Side-chain changes in a minibinder against a Streptomyces XRE family regulator

The target is an XRE family transcriptional regulator from Streptomyces. Its site combines a helical surface of mixed hydrophobic and charged residues with neighbouring loops. All structures and effects described here are computed by structure prediction, not measured.

Target sequence: MIRRMNTDSSLDFAARFRRVISVIYPKDLGRPWRDSEIAEGTGLSGTYIGNLRKGTQKPSLENAVKIAKFFGVPLDYFSDSATALAVERDLRKIEALRDARVERIAMRAAGLPPEMQDAALTVVEQLRKAVGLPDGGDDGGDGDDGSDGGDSGDGGGDDRSGGSTPATGRTTDPSGDRPSA

Starting binder, 75 residues: SEEDRERIRAILRELIERAPGYFRNPIIDVEEKYGKGEGDKIGLAAIIWVLRNSSVKDERIDELLDELEELVRRM

From the binder's second helix, Tyr22 lies against target Ile24, Val73, Val87, Asp90 and Leu91, hydrogen bonding to Asp90 and, backbone to backbone, to Gly72. Binder Phe23 and Pro26 meet target Ile94, while the third helix rests on target Lys93 and Leu97. Each variant is compared with its parent, the best design so far.

If the binder takes on Phe23Arg, Val50Gln and Ser54His, its engagement will likely be greatly impaired. No reliable complex is modelled. In the parent, Phe23 covers target Asp90 and Ile94, Val50 meets target Lys93 and Leu97, and loop residue Ser54 grazes target Asp90. Making two hydrophobic contact residues polar may be responsible.

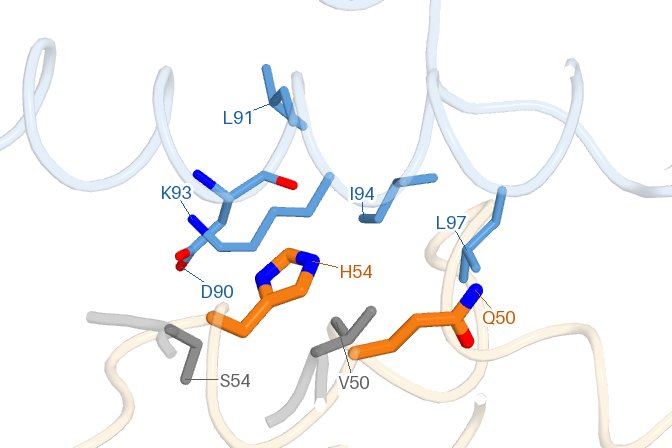
Ser54His and Val50Gln on the parent's pose near target Asp90, Lys93 and Leu97, with old side chains gray, new ones orange and target residues blue. In every panel, a dashed line is a polar contact in that particular model; only those that persist from model to model count as bonds in the text.

Upon Arg24Lys, Glu31Asp and Val50Leu, the complex is predicted to form far less readily. In the parent's second helix, Arg24 only brushes target Ala167 and Glu31 has no stable contact, leaving Val50 the best engaged of the three. All three changes are conservative, yet the binding mode becomes uncertain, and none can be singled out.

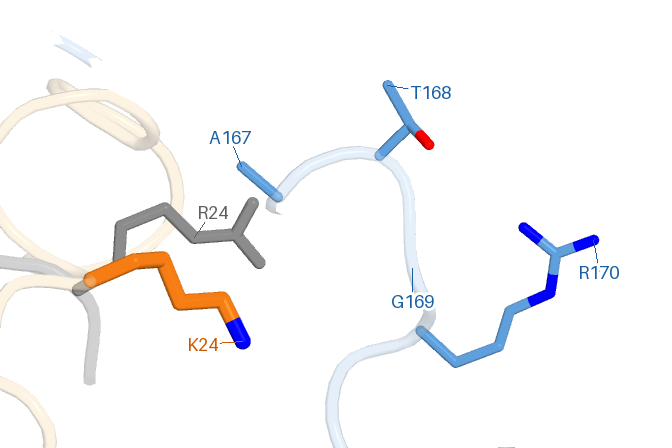
Arg24Lys on the parent's pose, beside target Ala167 to Arg170.

Arg24Gln alone falls far below the parent in the prediction. It removes a positive charge, and the binder can no longer be placed reliably. Arginine's marginal contact with target Ala167 does not explain so large an effect.

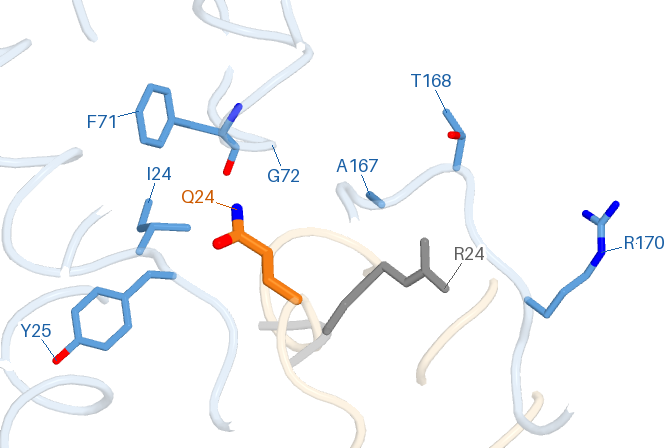
Arg24Gln on the parent's pose, near target Tyr25, Phe71 and Ala167.

Tyr22Ile, Trp49Tyr and Val50Met likely make a far poorer binder than the parent. They replace the extensively packed tyrosine and two third-helix residues that lean on target Lys93. No dependable arrangement emerges, and disruption at either patch could contribute.

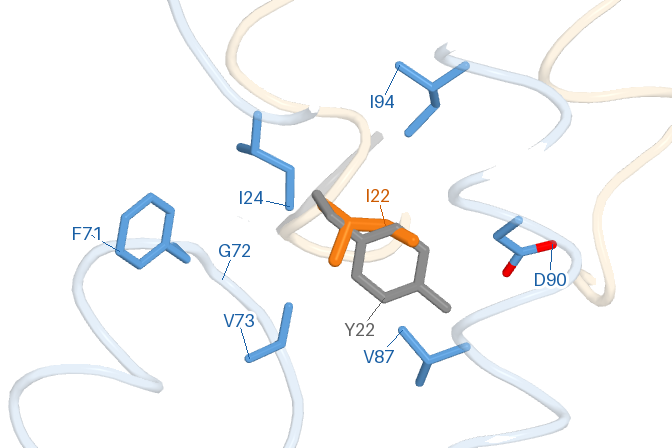
Tyr22Ile among target Ile24, Val73, Val87 and Asp90.

With Tyr22Ile alone, the binder is expected to bind much less tightly. This change is enough to leave its placement unresolved. Isoleucine remains hydrophobic, but probably cannot replace a broad ring that spans the target's loops and helix and carries a hydroxyl suited to target Asp90.

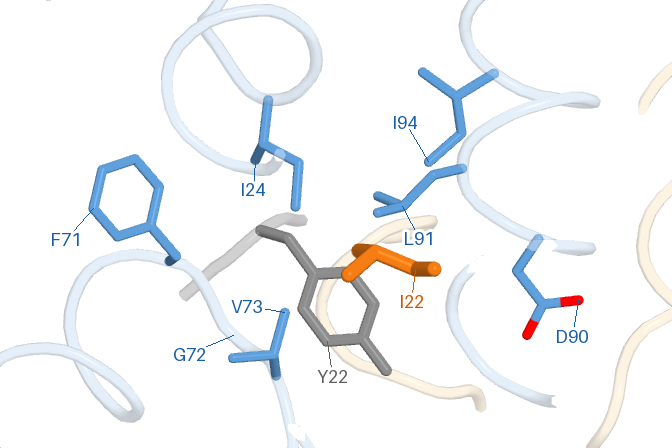
Tyr22Ile with target Gly72, Val73, Asp90 and Leu91.

If the binder takes on Tyr22His, its engagement will likely be severely impaired. In a different binding orientation, histidine keeps the hydrogen bonds to target Gly72 and Asp90 and reaches Ile94, but loses target Ile24, Val73 and Leu91. Hydrogen bonding therefore seems insufficient without tyrosine's larger, more hydrophobic ring.

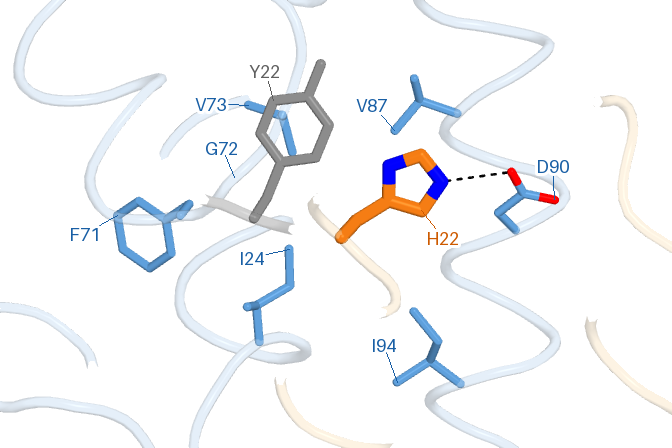
Tyr22His with target Gly72, Val87, Asp90 and Ile94.

Upon Pro26Ala, the complex is predicted to form more readily, and this variant becomes the parent. The binder shifts, position 26 gives up its packing against target Ile94, and binder Asn25 loses a hydrogen bond to the backbone of target Tyr25. These losses do not explain the gain. Alanine may suit the second helix better because it restores the backbone amide hydrogen that proline lacks.

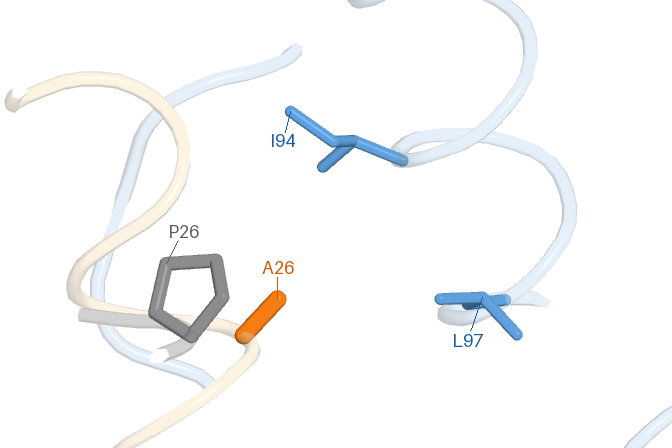
Pro26Ala beside target Ile94 and Leu97.

Glu32Asp roughly matches the parent in the prediction and is not kept. Shortening this second-helix side chain, with a shift of the binder, takes its negative charge away from target Asp28. That repulsion apparently costs little.

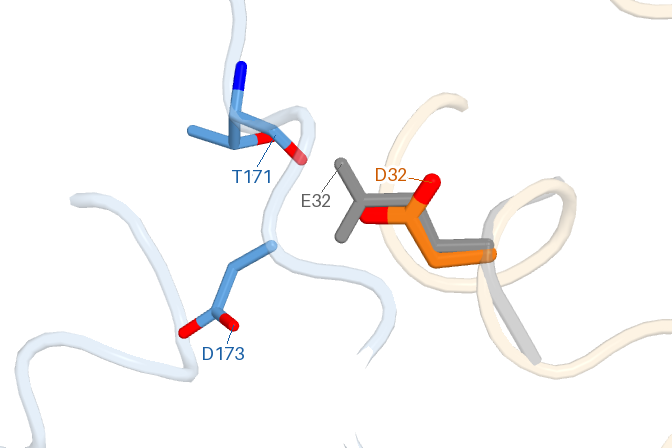
Glu32Asp near target Thr171 and Asp173, with the parent laid onto the variant's pose.

Tyr22Met, Glu38Val and Ser55His likely give a much poorer binder than the parent. No trustworthy complex results. In the parent's loops, Glu38 only skims target Met107, whereas Ser55 makes two hydrogen bonds to target Asp90. Replacing both Tyr22 and Ser55 plausibly disrupts the bonding around that carboxylate.

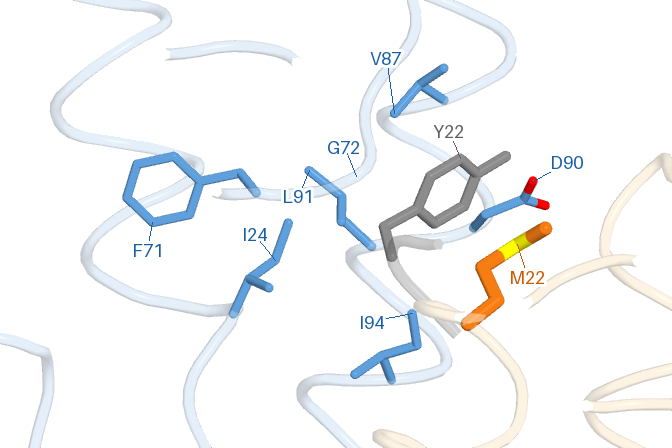
Tyr22Met on the parent's pose, among target Ile24, Val87 and Asp90.

With Phe23Trp, Asp29Glu and Ile47Leu, the binder is expected to bind more tightly, and all three changes are carried forward. Trp23 retains phenylalanine's packing against target Asp90 and Ile94 and adds a hydrogen bond to Asp90, which its indole NH can donate. Further along the second helix, Asp29 only rested against target Lys27. The longer Glu29 also bonds to that residue's backbone and forms a salt bridge with target Arg98. Third-helix position 47 still just grazes target Leu97. As the binder shifts, Ala26 meets target Ile94 and Tyr22 leaves target Leu91. The new polar contacts may account for the gain, although no change is isolated.

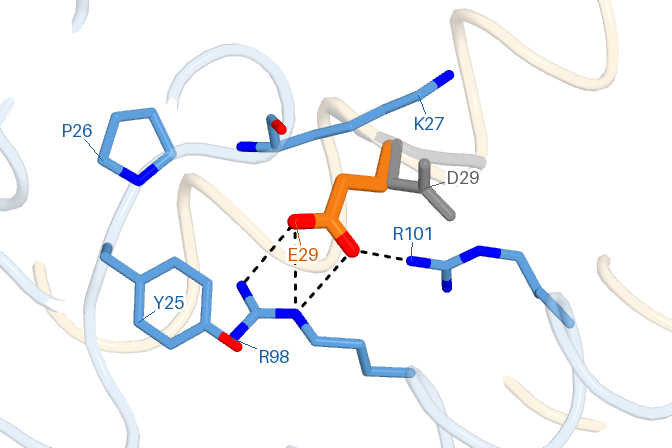
Asp29Glu near target Lys27 and Arg98, with the parent laid onto the variant's pose.

If the binder takes on Arg24Gln, Glu32Asp and Ala46Met, its engagement will likely be impaired. Gln24 meets target Thr168 where arginine had no lasting contact, and Asp32 withdraws from target Asp28. In the third helix, Met46 turns a glancing contact with target Leu97 into packing against Leu97 and Val102. These contacts do not explain the decline, though its earlier result makes Arg24Gln a suspect.

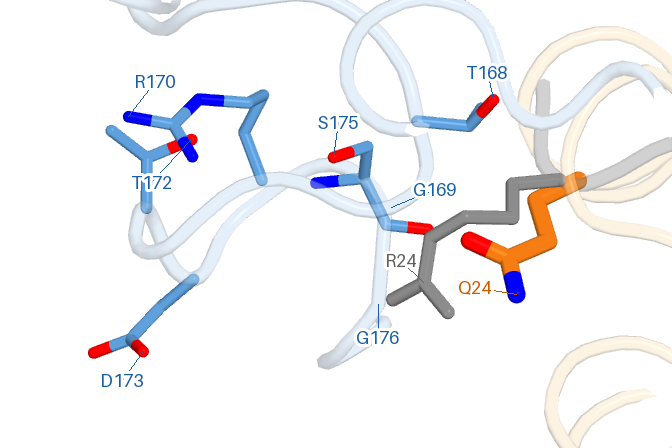
Arg24Gln beside target Thr168, Gly169 and Arg170.

Upon Pro20Ala, Arg24Leu and Ala46Val, the complex is predicted to form far less readily. In the parent, loop residue Pro20 lightly touches target Gly72, Ala46 skims target Leu97, and Arg24 has no steady partner. The variant has no well-defined placement, which such sparse contacts cannot account for.

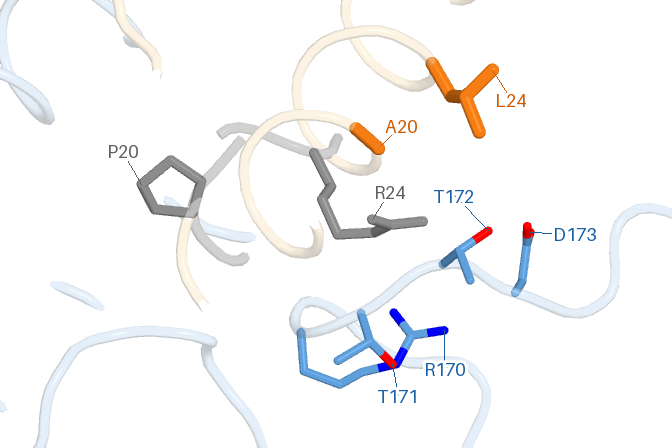
Arg24Leu and Pro20Ala on the parent's pose, with target Arg170 to Asp173.

Gly43Trp stands about level with the parent in the prediction and is not kept. Glycine offers the target nothing at this third-helix position, whereas tryptophan lies against target Leu97, Glu103 and Ala106. The binder shifts, and its Glu38 gains contacts with target Ala110 and the Gly111 backbone. The added contacts bring no evident benefit.

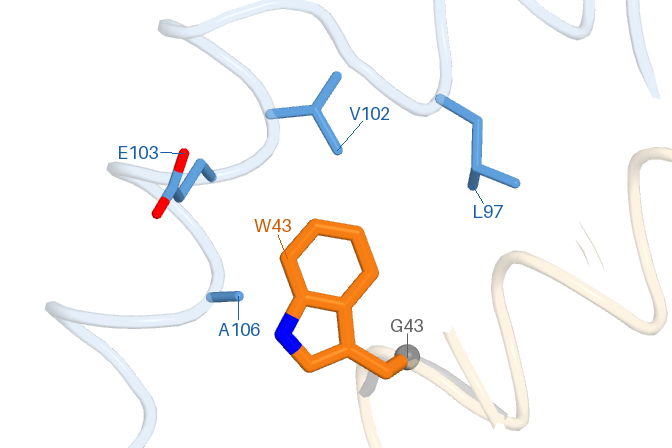
Gly43Trp near target Leu97, Glu103 and Ala106, with the parent laid onto the variant's pose.

Asn25Ala, Glu32Lys and Lys33Met likely make a poorer binder than the parent. Among these second-helix changes, Lys32 converts repulsion from target Asp28 into a salt bridge, and Met33 removes a like charge near target Lys27. However, Ala25 loses most of asparagine's packing against target Tyr25 and Pro26, and in the shifted complex Glu29 loses its bonds to target Lys27 and Arg98. These losses appear to outweigh the improved charge pairing.

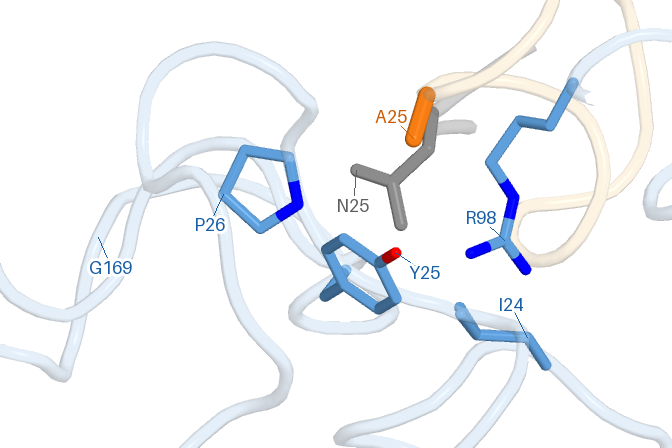
Asn25Ala beside target Tyr25, Pro26 and Arg98.

With Glu32Asp, Gly39Pro and Gly43Trp, the binder is expected to bind more tightly, and all three changes are kept. The binder shifts and Trp43 gains packing against target Val102 and Glu103. Asp32 remains near the like charge of target Asp28, and loop position 39 has no stable contact before or after. Gly43Trp alone is neutral, as is Glu32Asp on an earlier parent. Proline may stiffen the loop and help seat the tryptophan, but the gain can be assigned only to the combination.

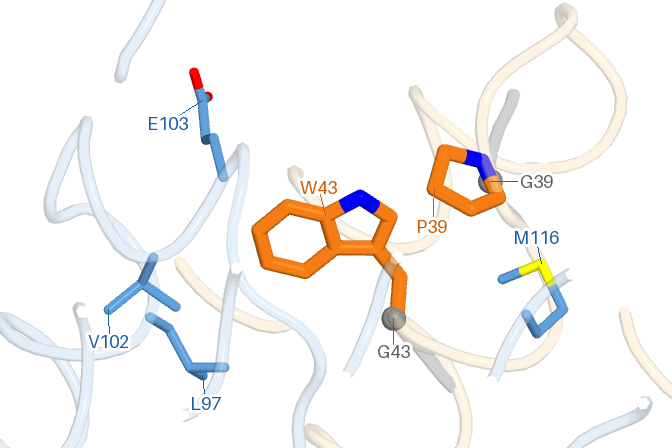
Gly43Trp and Gly39Pro near target Val102 and Glu103, with the parent laid onto the variant's pose.

This last variant is the best overall and is predicted to be far better than the starting binder. It carries Phe23Trp, Pro26Ala, Asp29Glu, Glu32Asp, Gly39Pro, Gly43Trp and Ile47Leu.

Final binder: SEEDRERIRAILRELIERAPGYWRNAIIEVEDKYGKGEPDKIWLAALIWVLRNSSVKDERIDELLDELEELVRRM

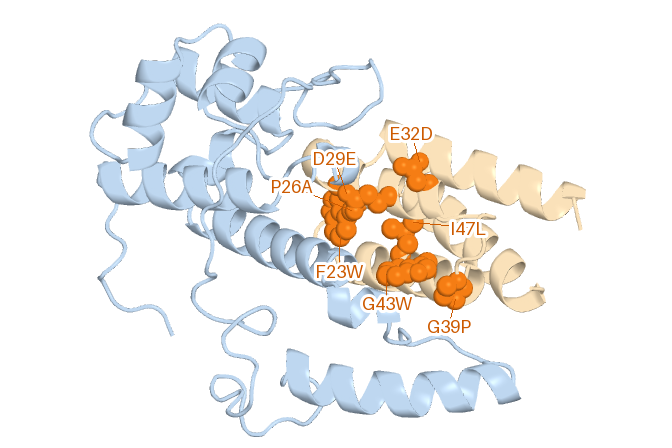
The final complex, with the target pale blue, the binder pale orange and side chains that differ from the start as orange spheres.

The predictions favor a binder that surrounds target Asp90 with hydrogen bonds while covering the hydrophobic surface beside it. Binder Tyr22 and Trp23 do this with large aromatic hydrogen-bond donors, supported by a small polar Ser55 and by Val50 against target Lys93 and Leu97. They also favor alanine over proline at binder position 26, Asn25 against target Tyr25, and a long acidic side chain at 29 that reaches target Arg98. Bulky Trp43 is favored only in company with Pro39 and Asp32. The predictions argue against replacing Tyr22 or Arg24, despite the latter's sparse contacts, and, less directly, against changing Val50 or Ser55 or improving peripheral charge pairs at the expense of the Asn25 and Glu29 contacts.